# Side-chain swaps in a nanobody against a cork oak pentatricopeptide repeat protein

The target is a pentatricopeptide repeat-containing protein from Quercus suber, possibly a single domain of it. The binding site spans several helices and adjoining loops.

Target sequence: MVVKTFLGIHCACVHGGLVSEGKEYFRRMSEEFGITPLIQHHGCMVDLFGRAGLIQEARNLVNSMPMDPDVPVWGALLSGSRMHGNIETREIALIEN

Starting nanobody (VHH): EVQLVESGGGQVETGGSLRLSCQASGSTSDINLLAWFRQRPGKEREFVATINWFLETITYGSSVKGRFTISRDNAKSTVYLQMNSLKPEDTAVYYCYARVNLRRSWGQGTQVTVSS

Predicted complex (target, then binder):
Amino acid sequence: MVVKTFLGIHCACVHGGLVSEGKEYFRRMSEEFGITPLIQHHGCMVDLFGRAGLIQEARNLVNSMPMDPDVPVWGALLSGSRMHGNIETREIALIEN
Amino acid sequence: EVQLVESGGGQVETGGSLRLSCQASGSTSDINLLAWFRQRPGKEREFVATINWFLETITYGSSVKGRFTISRDNAKSTVYLQMNSLKPEDTAVYYCYARVNLRRSWGQGTQVTVSS
């Protein structure tokens, strides 16, 4: 229940472009609610930052994952990189995927 | 590129303490997370603890929470794992982990042995 609630909150942040709120909810999920972030939570964060044009921060998010990114996570990084013209990030994401 | 070197492993009696260090070298300014994993005899590698300074979170595995503490130095290139109240079940090879420039890196590992 609580895990799905946070996933819904992060998806709403993606839809609304709410970068600061998404980052804060992620922190609260982990630090205040003791929920270990799932790969889907990480993926939503990457998508949020990538769509906002914050490509370096999206890279930082992938670099901050304690598990291997899956296809949706790489896809989110690739999509953001293409949208905002970050060739280096796109090339690295394609190689690693 | 980042290279990770663990140190501080050794033998200790049940209830004892050890402090592990993970030193990173190379392109260390790009590190946003360091994590500790371990591999117990006959088991798969498992998560122990992580410190994420991009998202400002610290997370522990359930079996070590309350006994282990992760921290980092001011240079942000060295991370420590303080292990207190050690049990024989904590016997494992401990690995440091990071991902830099979207590529993962593992250290060589350091052995921790907890005797009864």

All structures and binding outcomes are predictions from modelled interfaces, not measurements. Numbering is sequential along each chain and follows no antibody scheme. Every swap is in the nanobody, and each variant is built on and compared with the reference, the best design up to that point.

## N101R

Asn101 in CDR3 hydrogen-bonds to target Arg59. Arginine here is predicted to diminish binding, and the variant has no reliable pose. Placing a positive charge beside Arg59 probably replaces a hydrogen bond with repulsion.

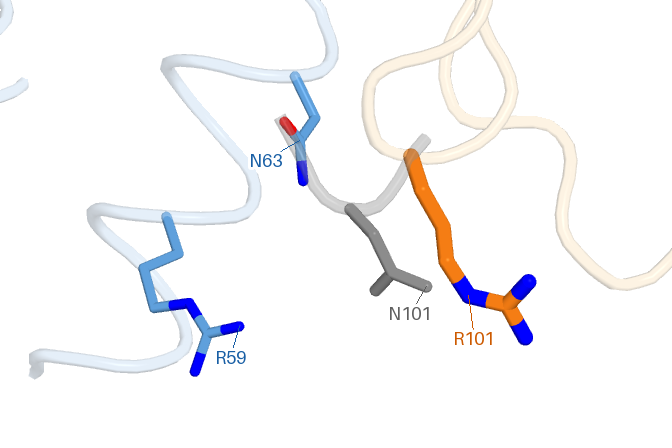
N101R beside target Arg59 and Asn63, with the old side chain gray, the new one orange and target residues blue. Here and below, any dashes link polar atoms that lie close in one sampled model; the text counts only contacts that most of the models share.

## R99A

CDR3 Arg99 lies against target Val62, Asn63 and Pro69 and forms a salt bridge with Asp68. The alanine variant ranks lower, and its placement is uncertain. A methyl group likely provides neither the reach nor the charge that suits this patch.

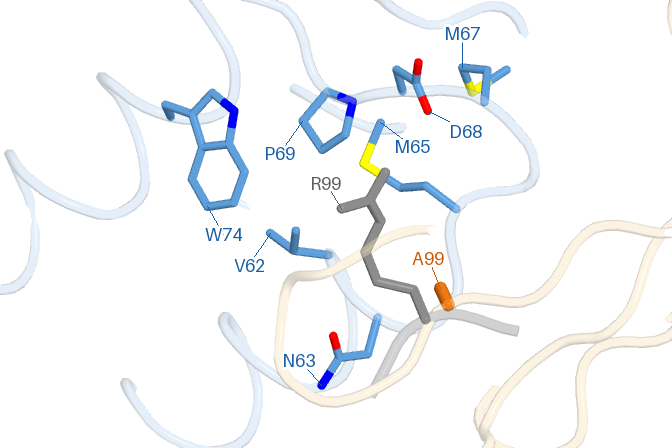
R99A with target Val62, Asn63, Asp68 and Pro69.

## R99K

Lysine replaces the same arginine, the partner of target Asp68. Predicted binding is essentially unchanged, and Arg99 stays. Lys99 lacks the salt bridge but hydrogen-bonds to the target backbone at Val62 and Met65 and rests on Asn63. A long, positive side chain can apparently satisfy this site in more than one way.

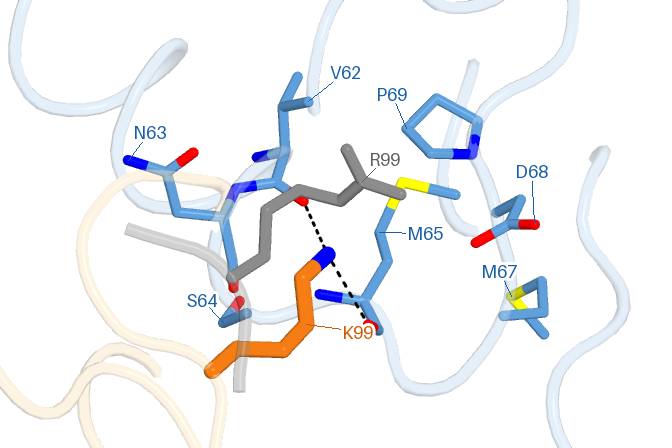
R99K with target Val62, Asn63, Met65 and Asp68.

## I58T/N101G/R104E

The backbone of CDR2 Ile58 hydrogen-bonds to target Glu31, while in CDR3 Asn101 bonds to Arg59 and Arg104 pairs with Asp68. Together the swaps are predicted to destabilize the complex, and no dependable pose emerges. Glu104 could repel Asp68, but its effect cannot be separated from the others.

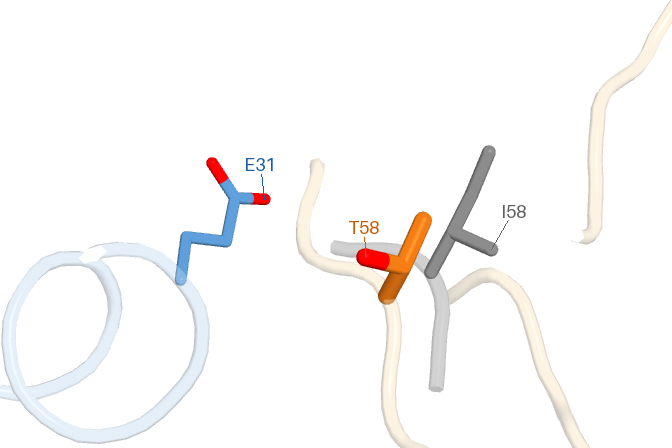
The I58T swap beside target Glu31.

## N52R/I58V/V100R

In CDR2, Asn52 hydrogen-bonds to the side chain and backbone of target Ser64, and Ile58 bonds to Glu31 through its backbone. CDR3 Val100 only grazes target Asn63. This variant is predicted to bind worse and cannot be placed with confidence. Arginine may be too large for the space beside Ser64, although no swap is isolated.

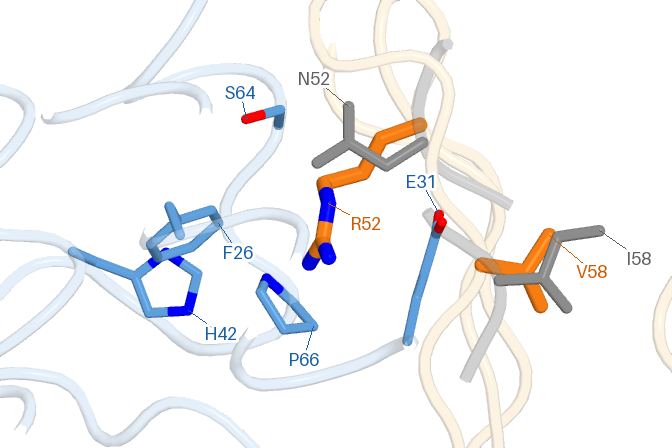
N52R and I58V with target Glu31, His42 and Ser64.

## F54N/L55M/I58E

CDR2 Phe54 packs against target Glu57, Asn60 and Leu61, Leu55 against Lys23, Phe26 and Leu61, and Ile58 makes its backbone bond to Glu31. The combination ranks lower, without a trustworthy pose. Losing the aromatic ring over Leu61 and bringing an acid near Glu31 are both plausible costs.

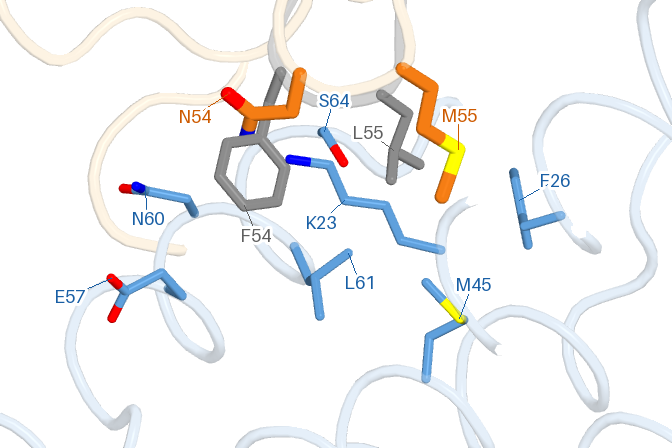
L55M and F54N, laid onto the earlier design's pose, with target Phe26, Glu57, Asn60 and Leu61.

## L33W/N52D/L55M

CDR1 Leu33 rests on target Ser64 and Pro66, Asn52 bonds to Ser64, and Leu55 covers Lys23, Phe26 and Leu61. The swaps are jointly predicted to diminish binding, leaving the pose unresolved. Tryptophan may crowd the target surface, and aspartate lacks asparagine's hydrogen-bond donor, but the cause remains open.

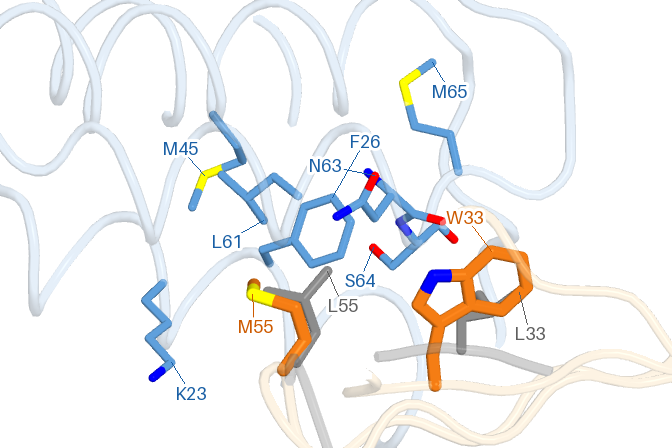
L55M and L33W with target Phe26, Leu61, Asn63 and Ser64.

## L33G

Leu33, which contacts target Ser64 and Pro66, loses its side chain. The variant is predicted to bind far better and becomes the reference. Gly33 only brushes target Asn63 and Ser64, but binder Ala35 now meets Pro66, and binder Tyr97 trades a bond to the Met65 backbone for one to Asp68. The leucine probably obstructed a closer fit, despite making contacts of its own.

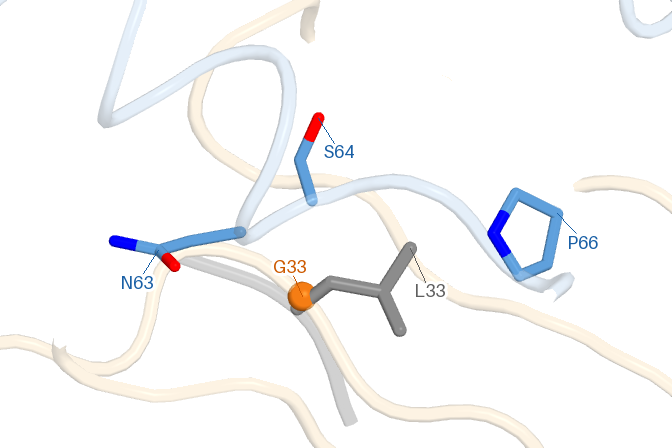
L33G with target Asn63, Ser64 and Pro66.

## N32L

CDR1 Asn32 sits against target Asn60 and Ser64. With leucine the design ranks about level, so asparagine is retained. Leu32 keeps only the Asn60 contact, and this polar patch seems to offer little reward for a hydrophobic group.

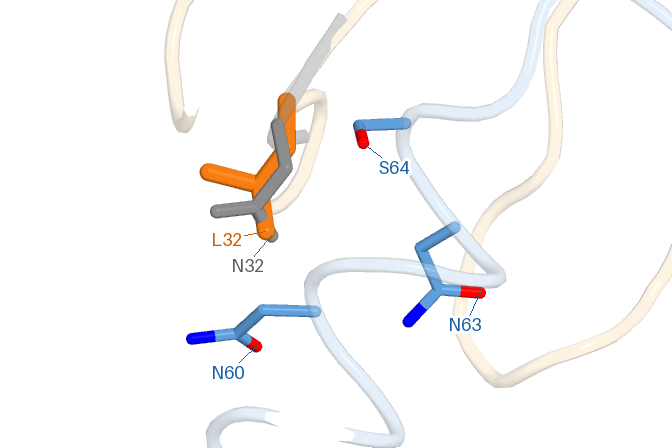
N32L with target Asn60, Asn63 and Ser64.

## T59A/N101I

CDR2 Thr59 hydrogen-bonds to target Ser30 and touches Thr36, while Asn101 bonds to Arg59. The pair is predicted to boost binding, and both swaps are carried forward.

Ala59 keeps the Thr36 contact, and framework Phe47 joins it. Ile101 packs against target Arg59, Asn63 and Trp74, and its backbone bonds to Asn63, as do those of binder Asp30 and Asn32. Isoleucine plausibly suits the tryptophan ring and the aliphatic stem of Arg59, though either swap could account for the gain.

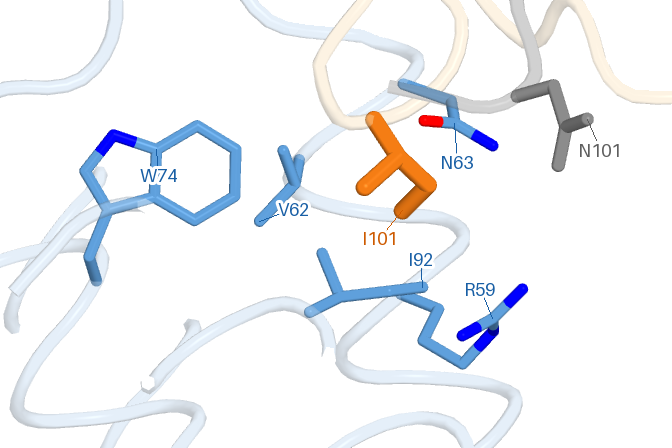
N101I, with the old binder laid onto the new pose, near target Arg59, Asn63, Trp74 and Ile92.

## G33L/I101R/R104E

Gly33 skims target Asn63 and Ser64, Ile101 lies against Arg59, Asn63 and Trp74, and Arg104 pairs with Asp68. This variant ranks far lower and has no reliable pose. Leu33 and Arg101 each fared worse in earlier single-swap comparisons, and Glu104 would face a like charge, so all may contribute.

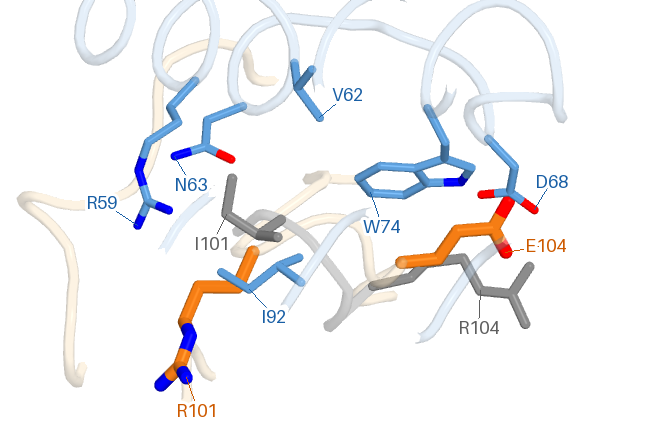
I101R and R104E, laid onto the earlier design's pose, with target Arg59, Asp68 and Trp74.

## V100A

Val100 makes only glancing contact with target Asn63. Alanine leaves predicted binding much the same and is not adopted. It too hardly reaches Asn63, while a backbone bond to that residue shifts from binder Ile101 to Leu102. The valine side chain appears to add little to the interface.

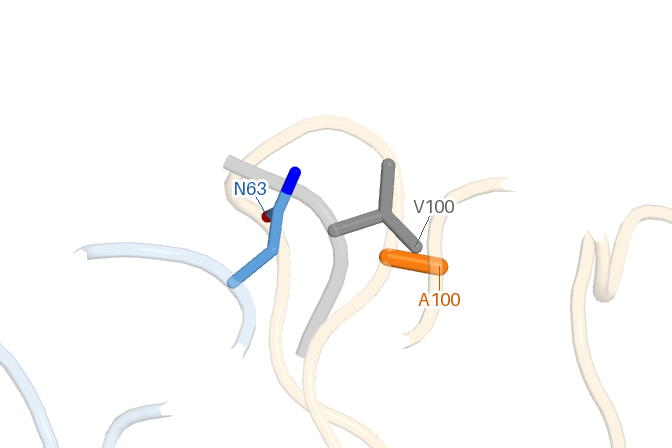
V100A beside target Asn63.

## D30E/Y97L

The backbone of CDR1 Asp30 bonds to target Asn63. CDR3 Tyr97 lies on target Pro66 and Met67 and hydrogen-bonds to the Met67 backbone and to both backbone and side chain of Asp68. The variant is predicted to bind much worse, with no credible pose. Glutamate could preserve a backbone bond, whereas leucine cannot replace tyrosine's polar contacts, making Y97L the likelier but unproven cause.

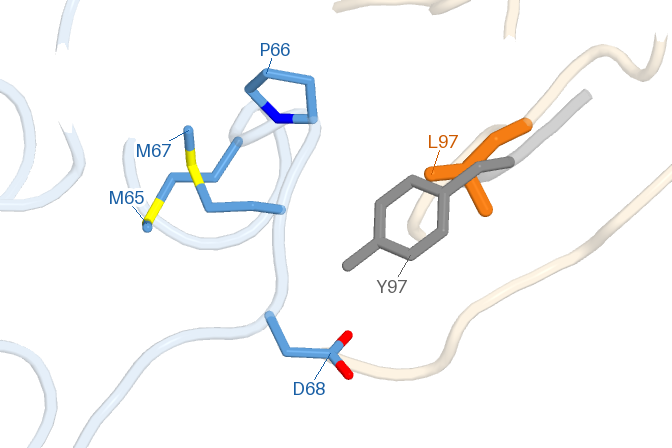
The Y97L swap with target Pro66, Met67 and Asp68.

## Y97W

Tyr97, the partner of the target's Pro66–Asp68 loop, changes alone to tryptophan. The swap is predicted to destabilize the complex. Trp97 covers target Met65, Pro66 and Met67 but forms none of the hydrogen bonds, and CDR2 loses contacts with Phe26, Ser30 and Thr36. A larger ring apparently cannot make up for the missing polar interactions.

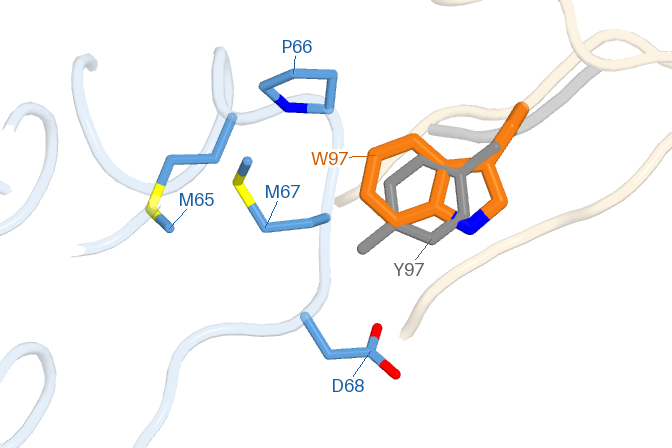
Y97W with target Met65, Pro66, Met67 and Asp68.

## Y97F

Phenylalanine removes only the Tyr97 hydroxyl, which bonds to target Met67 and Asp68. The design ranks far lower. Phe97 touches just Pro66, and binder Leu55 loses target Met45. This points to the hydroxyl as an anchor, and tryptophan's broader packing may explain its milder penalty.

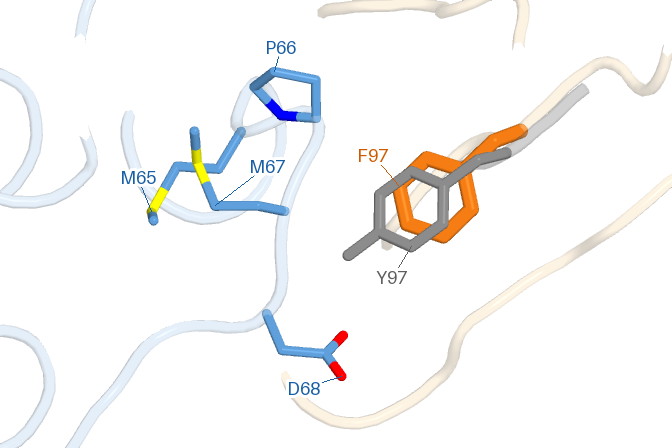
Y97F with target Pro66, Met67 and Asp68.

## E56R/I58T/L102S

CDR2 Glu56 lies at the edge of target Glu31, the Ile58 backbone bonds to Ser30 and Glu31, and CDR3 Leu102 packs against Trp74 and Ile95. The swaps are predicted to stabilize the complex, and this variant becomes the reference.

Thr58 keeps the backbone bonds and adds a side-chain bond to target Glu31. Arg56 scarcely contacts Glu31 but may ease charge repulsion, and Ser102 rests against Trp74 and Glu96. A better match to these acidic residues is a reasonable explanation, though no swap can be credited alone. I58T also appeared in a lower-ranking combination, which shows how little a group's outcome says about one member.

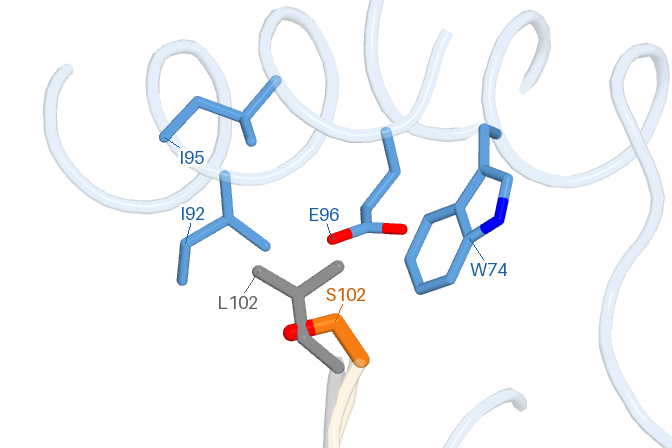
The L102S swap with target Trp74, Ile95 and Glu96.

## N52Q

Asn52 hydrogen-bonds to target Ser64. Lengthening it to glutamine makes no appreciable difference to the ranking, and the reference stands. Gln52 bonds to target His42 as well as Ser64, but binder Asn32 loses its backbone bond to Asn63, and Tyr97 its bond to the Asp68 backbone. The gains and losses seem to cancel.

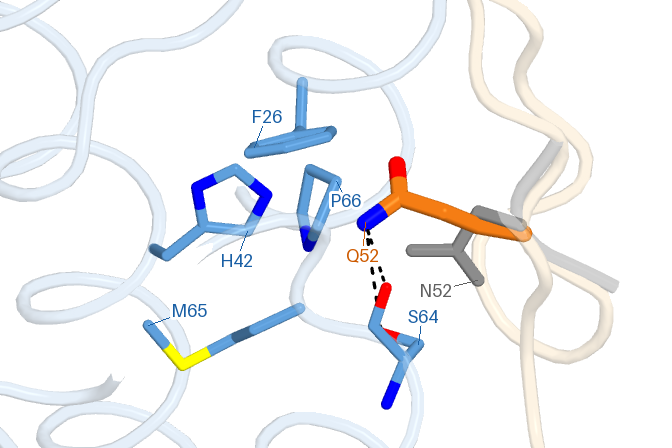
N52Q with target His42 and Ser64.

## R99Y

Arg99 spans target Val62, Asn63 and Pro69 and pairs with Asp68. Tyrosine is predicted to diminish binding. Its ring reaches target Val62, Pro69 and Trp74, but the salt bridge disappears, binder Ser102 loses Trp74 and Glu96, and Thr58 loses its side-chain bond to Glu31. Together with the alanine and lysine results, this suggests a preference for flexibility and positive charge as well as length.

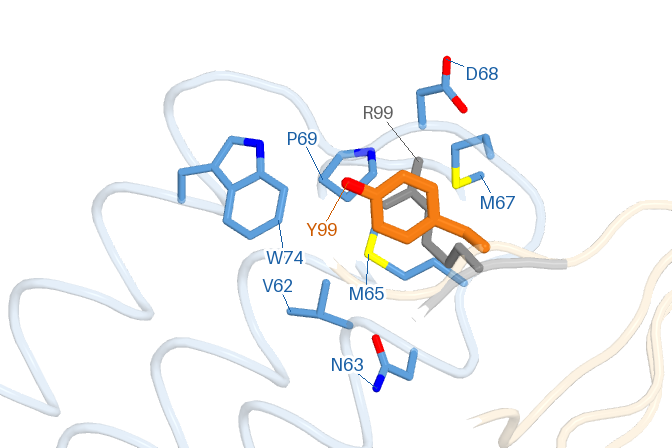
R99Y with target Val62, Asp68, Pro69 and Trp74.

## The final design and the target's preferences

The best design carries L33G/E56R/I58T/T59A/N101I/L102S. It ranks far higher than the starting nanobody, and its interface is modelled with confidence.

Final sequence: EVQLVESGGGQVETGGSLRLSCQASGSTSDINGLAWFRQRPGKEREFVATINWFLRTTAYGSSVKGRFTISRDNAKSTVYLQMNSLKPEDTAVYYCYARVISRRSWGQGTQVTVSS

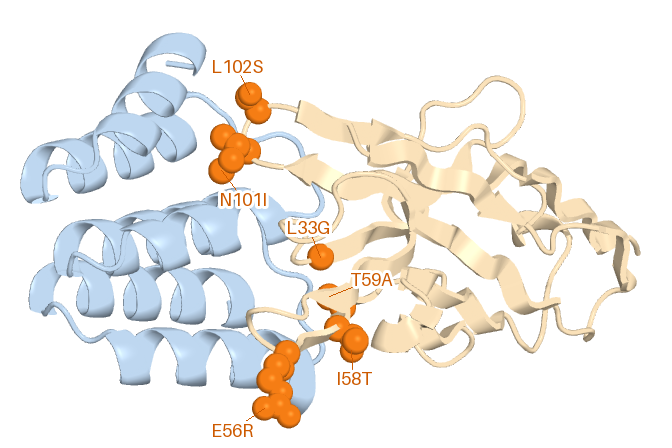
The final complex, with the target pale blue, the binder pale orange and side chains that differ from the start as orange spheres.

The predictions most clearly favor a close fit along the target's Asn63–Pro69 stretch. That calls for glycine at binder position 33, tyrosine with its hydroxyl at 97, and a long, positive side chain at 99. Arg104 also pairs with target Asp68, and either asparagine or glutamine at 52 serves Ser64.

Elsewhere, binder Phe54 and Leu55 cover the hydrophobic patch formed by target Phe26, Met45, Phe49 and Leu61, though neither was varied alone. Swaps made in groups support isoleucine at 101 against target Trp74 and Ile92, small residues at 59 and 102, and Arg56 and Thr58 near Glu31. Positions 32 and 100 tolerate the swaps tried.

The predictions argue against bulk at 33, loss of tyrosine at 97, alanine or tyrosine at 99, and arginine at 101 beside target Arg59. Less certainly, they also disfavor acidic side chains facing target Glu31 or Asp68.